# Shaping a minibinder against a bacterial integrase

A lone tyrosine stands out at this site on an integrase from Pseudomonadota, among helices and loops that mix hydrophobic, small polar and basic residues. The sequence shown may be just one domain of the protein.

Target: MKQARVLTEQEQRRLLAVIADTRYAARNRIAFMLSYMGGLRVGEIAALTVGDVLDGQGGVREQIRLSAEITKGGHARTAFVNDRLRKEVERYTAGLNAKQREPERPLLVTQKGKPFTANVLCQLMGGLYKQAGFDGASSHSGRRWFITKLAHSGVSAKVIMTLAGHKHLSTTQRYIDVNDDMLRKAVAVL

Starting binder, 91 residues: SDNLTPEEQEALDKKLAIEFLNAAIAFLRGESDMNEDELEAKVEETVKGISNLKMINEVQRLYLLAKYGKDSTKEEREKIIKEIKDYIASL

Every structure, gain and loss described here is a computational estimate, not a measurement. Each design is built on and compared with the incumbent, the best design up to that point.

## Design 1

Is phenylalanine in place of the binder's Asn57 likely to gain or lose affinity?

Result: Likely to lose a great deal, so the incumbent stays. Asn57, in helix 3, rests on the target's Ser156 and hydrogen-bonds to the backbone of Ala157. Phenylalanine yields no reliable model of the complex. Its ring cannot make that bond and is probably too bulky here.

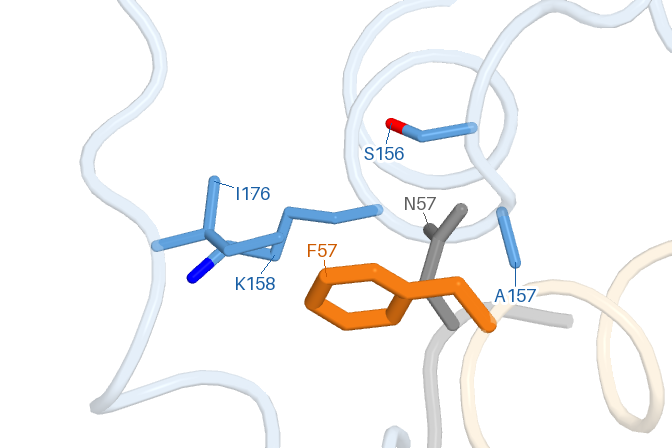
Phenylalanine in place of Asn57 near Ser156, Ala157 and Lys158, with the old side chain gray, the new one orange and target residues blue. Throughout, dashed lines are the polar contacts of just the one model drawn; the discussion ignores those that don't recur across predictions.

## Design 2

Should I worry about aspartate in place of the binder's Asn57?

Result: No, binding is predicted to improve, and this becomes the incumbent. Asp57 keeps the bond to the target's Ala157 and adds hydrogen bonds to Ser156 and the Lys158 backbone. A carboxylate plausibly suits the exposed backbone NH groups where this target helix begins. Elsewhere, the binder's Tyr68 gains contact with Thr148, while its Asp71 loses a salt bridge to Arg144.

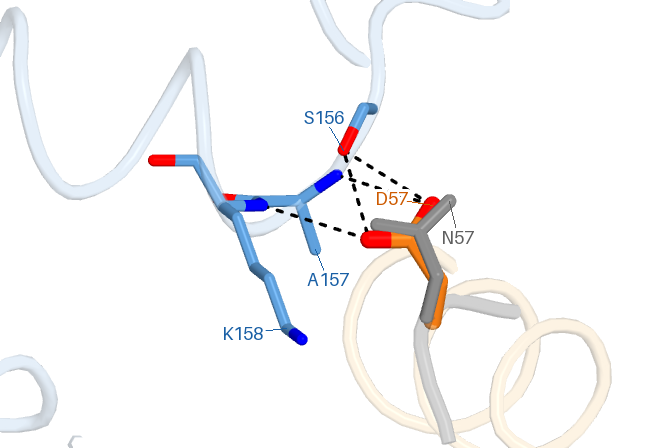
Aspartate in place of Asn57, beside the target's Ser156, Ala157 and Lys158.

## Design 3

Is leucine in place of the binder's Ile56 expected to enhance affinity, reduce it or leave it unchanged?

Result: Predicted to enhance it, and Leu56 is carried forward. In helix 3, isoleucine only grazes the target's Arg174, whereas leucine lies against Tyr175. Branching farther from the backbone may help it reach the ring. The binder's Gln60 also gains a hydrogen bond to Tyr175, and its Val47 meets Thr171.

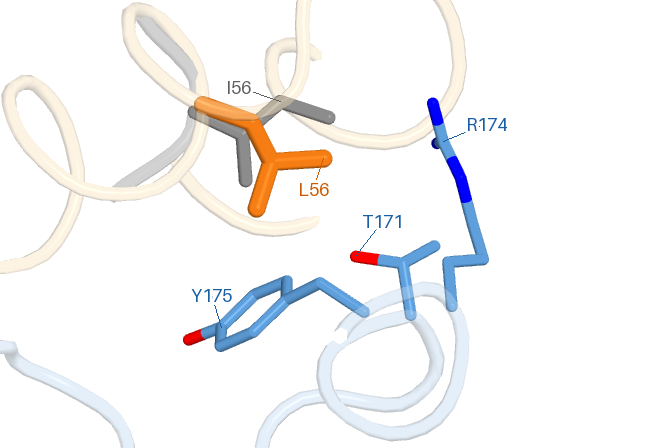
Leucine in place of Ile56, with the target's Thr171, Arg174 and Tyr175.

## Design 4

Is alanine in place of the binder's Val43 predicted to raise or lower affinity?

Result: Predicted to raise it, making a new incumbent. Valine in helix 2 presses on the target's Leu169, which alanine hardly reaches. However, the binder's Val47 and Tyr63 now pack against Leu169, suggesting that the smaller residue lets its neighbors close in. Val47 also trades Thr171 for Ser170, and Gln60 loses its bond to Tyr175.

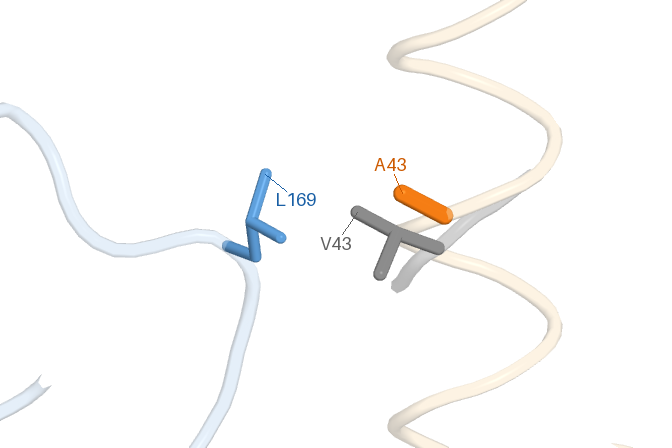
Alanine in place of Val43, next to the target's Leu169.

## Design 5

Is leucine in place of the binder's Glu83 a cause for concern?

Result: Yes, binding is predicted to worsen, and Glu83 stays. Either side chain, in helix 4, only brushes the target's His152. The binder's Leu53 loses contact with Tyr175, but the local contacts do not explain the decline.

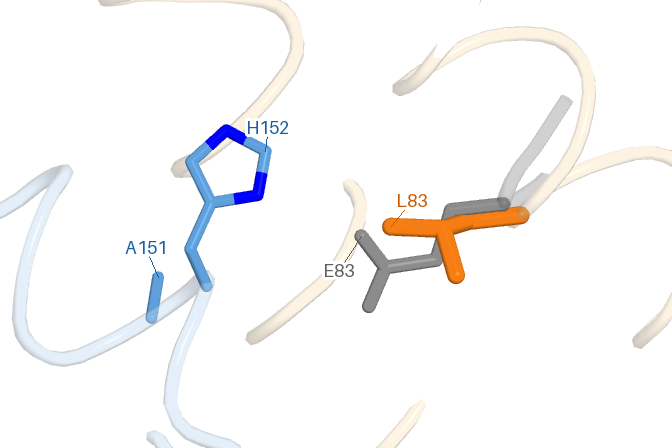
Leucine in place of Glu83, near the target's Ala151 and His152.

## Design 6

How should we classify arginine in place of the binder's Lys67 together with glutamate in place of its Asp71?

Result: Affinity-enhancing in the prediction, and both are kept. Position 67, in helix 3, remains at the fringe of the target's Arg144 and His166. In the following loop, Asp71 only skims Gln3 and Arg144, but Glu71 packs against Ala4 and forms a backbone-to-backbone hydrogen bond with Val6. The binder's Glu36 gains a salt bridge to Arg144. These new contacts may explain the gain, though neither substitution can be credited alone.

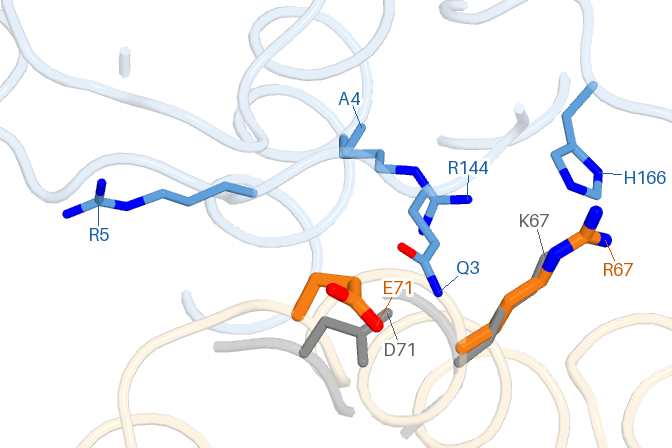
Glutamate in place of Asp71 and arginine in place of Lys67, with the target's Gln3, Ala4, Arg144 and His166.

## Design 7

Is affinity likely to rise or fall with tryptophan in place of the binder's Glu71?

Result: Likely to fall, so Glu71 remains. Tryptophan keeps the backbone bond to the target's Val6 but shifts from Ala4 to Gln3. New hydrogen bonds to Ser170 and Arg174 elsewhere do not compensate. A large, uncharged ring may suit this basic neighborhood less well than glutamate.

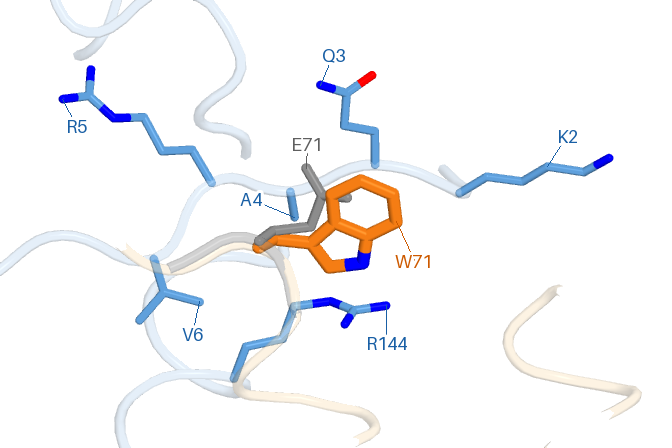
Tryptophan in place of Glu71, beside target residues Lys2 through Val6 and Arg144.

## Design 8

Need I worry about tyrosine in place of the binder's Glu36?

Result: Yes, weaker binding is expected, and the incumbent holds. This helix 2 position gives up its salt bridge with the target's Arg144 and contacts Gln3 instead, as the binder's Glu71 now also does. The charge pair appears to be worth more than this packing.

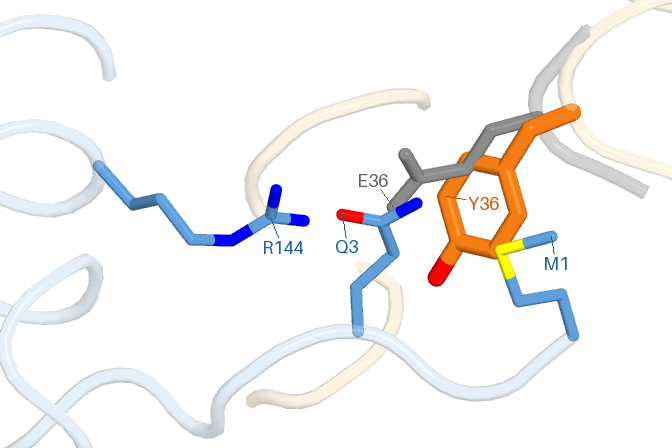
Tyrosine in place of Glu36, with the target's Met1, Gln3 and Arg144.

## Design 9

Is tyrosine in place of the binder's Glu76 enhancing, reducing or neutral?

Result: Predicted to reduce affinity sharply, so it is dropped. From helix 4, both residues pack against and hydrogen-bond to the target's His152, and tyrosine adds a bond to Thr148. Meanwhile the binder's Glu71 loses Ala4. The ring may displace that loop, but the contacts hardly account for so large a drop.

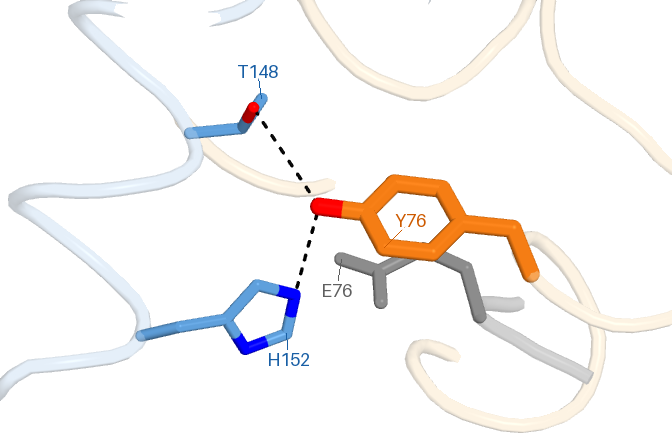
Tyrosine in place of Glu76, facing the target's Thr148 and His152.

## Design 10

Is isoleucine in place of the binder's Leu64 expected to gain or lose affinity?

Result: Likely to lose heavily, and Leu64 stays. Leucine reaches from helix 3 into a hydrophobic patch formed by the target's Ile147, Ala157, Ile160 and Met161. Isoleucine retains the others but misses Ile147. Since the two are isomers, shape probably matters here, along with isoleucine's weaker preference for helices.

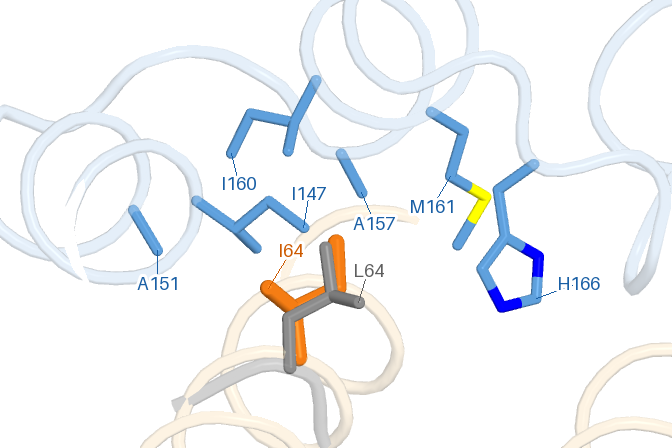
Isoleucine in place of Leu64, among the target's Ile147, Ala157, Ile160 and Met161.

## Design 11

Should isoleucine in place of the binder's Ser72 worry me?

Result: Yes, binding is predicted to be much worse, so serine is retained. This loop serine scarcely meets the target's Val6, while isoleucine packs against both Val6 and Thr148. At the same time, the binder's Leu65 loses Thr148 and its Glu71 loses Ala4. The added bulk seems to crowd out existing contacts.

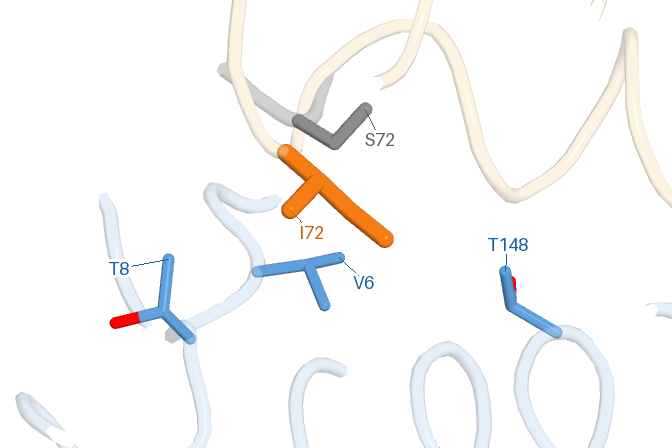
Isoleucine in place of Ser72, near the target's Val6, Thr8 and Thr148.

## Design 12

How do phenylalanine in place of the binder's Leu53 and glutamate in place of its Lys79 rate together?

Result: Strongly affinity-reducing in the model, and neither is kept. Phe53, in helix 3, contacts the target's Tyr175 as leucine does, and the binder's Asp57 picks up Ile176. In helix 4, Glu79 loses lysine's packing on His152. That loss is a plausible cause, but the two effects cannot be separated.

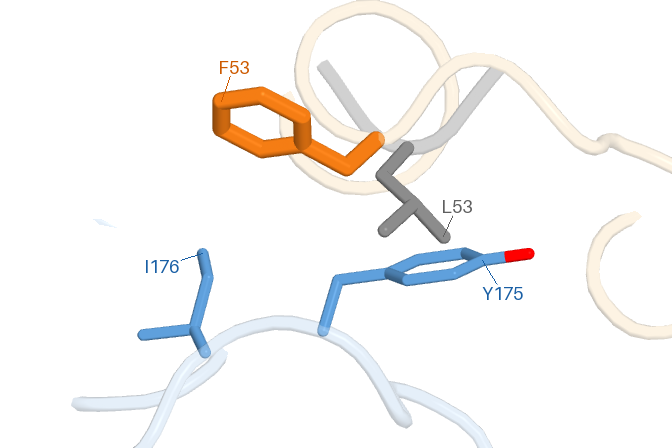
Phenylalanine in place of Leu53, beside the target's Tyr175 and Ile176.

## Design 13

Is a gain or a loss likely with isoleucine in place of the binder's Leu65?

Result: A large predicted loss, leaving the incumbent unchanged. Leucine in helix 3 spans the target's Thr148, Ala151 and His152, but isoleucine misses Thr148. The binder's Glu76 also loses His152, and its Glu71 loses the bond to Val6. Branching close to the backbone may unsettle this whole side of the interface.

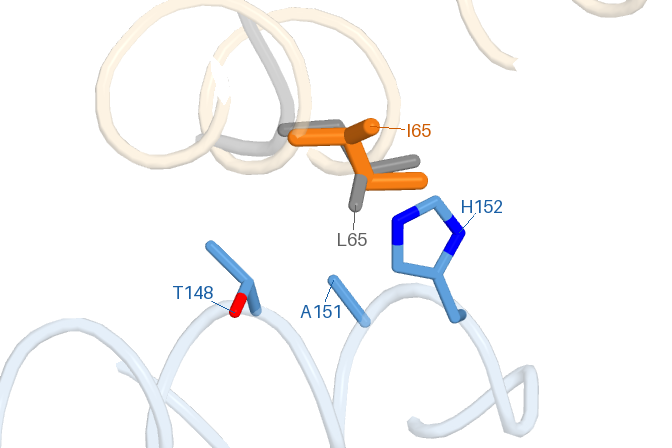
Isoleucine in place of Leu65, against the target's Thr148, Ala151 and His152.

## Design 14

Should I be concerned about lysine in place of the binder's Glu40 plus aspartate in place of its Glu71?

Result: Yes, the prediction is far worse, and both are discarded. No dependable pose emerges. In the incumbent, Glu40 in helix 2 lies at the edge of the target's His166, Lys167 and Leu169, while Glu71 holds Ala4 and Val6. Lysine might repel Lys167, and aspartate might loosen the loop, but neither is tested alone on this incumbent.

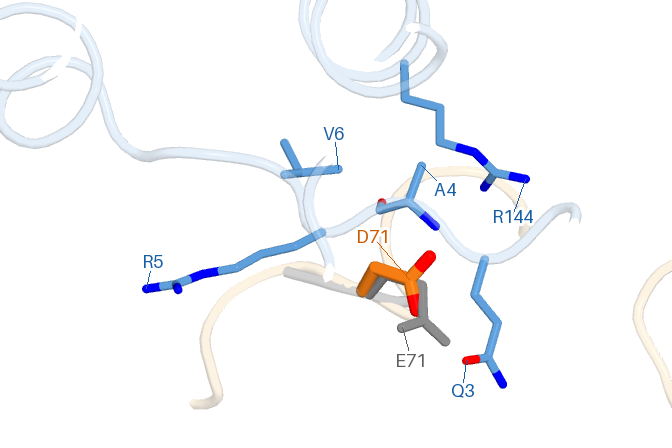
Aspartate in place of Glu71, laid onto the earlier design's pose near target residues Gln3 through Val6 and Arg144.

## Design 15

Where does aspartate in place of the binder's Glu71, combined with tyrosine in place of its Glu76, fall?

Result: Predicted to reduce affinity greatly, so the incumbent stands. Asp71 exchanges the target's Ala4 and Val6 for a salt bridge to Arg144. Tyr76 keeps His152 and adds Thr148 and Val6, while the binder's Arg67 and Ser72 gain hydrogen bonds to His166 and Val6, respectively. Tyr76 already fares badly alone, and aspartate does not rescue it.

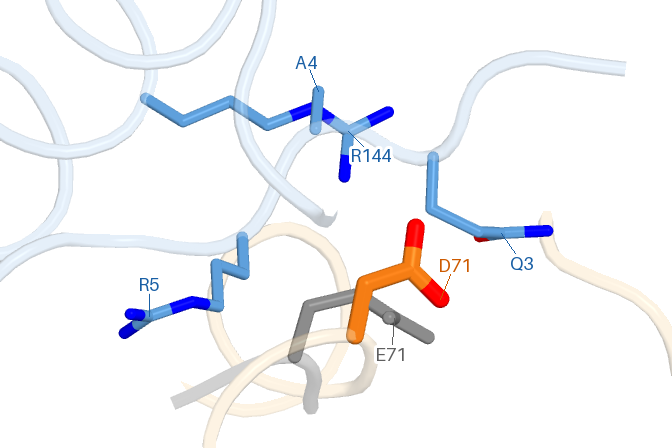
Aspartate in place of Glu71, with the target's Gln3, Ala4, Arg5 and Arg144.

## What does this target want from a binder?

The best overall is design 6, carrying Ala43, Leu56, Asp57, Arg67 and Glu71. It is predicted to bind far better than the start, with a confidently modelled interface.

Final binder: SDNLTPEEQEALDKKLAIEFLNAAIAFLRGESDMNEDELEAKAEETVKGISNLKMLDEVQRLYLLARYGKESTKEEREKIIKEIKDYIASL

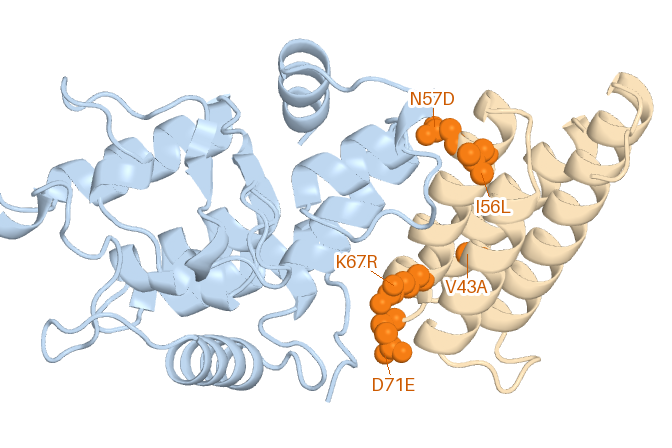
The whole final complex, with the target pale blue, the binder pale orange and side chains that differ from the start as orange spheres.

The predictions favor an interface built on the binder's helix 3. Leu64 fills the target's patch around Ile147 and Met161, Leu65 spans Thr148 to His152, and Leu53 and Leu56 meet Tyr175. The binder's Arg61 and Tyr68 hydrogen-bond to Ala151 and His166, respectively, though neither is varied. A small residue at binder position 43 appears to let Val47 and Tyr63 gather around the target's Leu169.

Around this core, the models favor acidic binder side chains: Asp57 at the target's Ser156 and Ala157, Glu36 at Arg144, Glu71 beside Ala4 and Val6, and Glu76 at His152, where the binder's Lys79 also packs.

They disfavor isoleucine at binder positions 64, 65 and 72, aromatic rings at 36, 57, 71 and 76, and leucine at 83. Extra contacts alone do not reliably improve predicted binding, especially when they displace existing ones.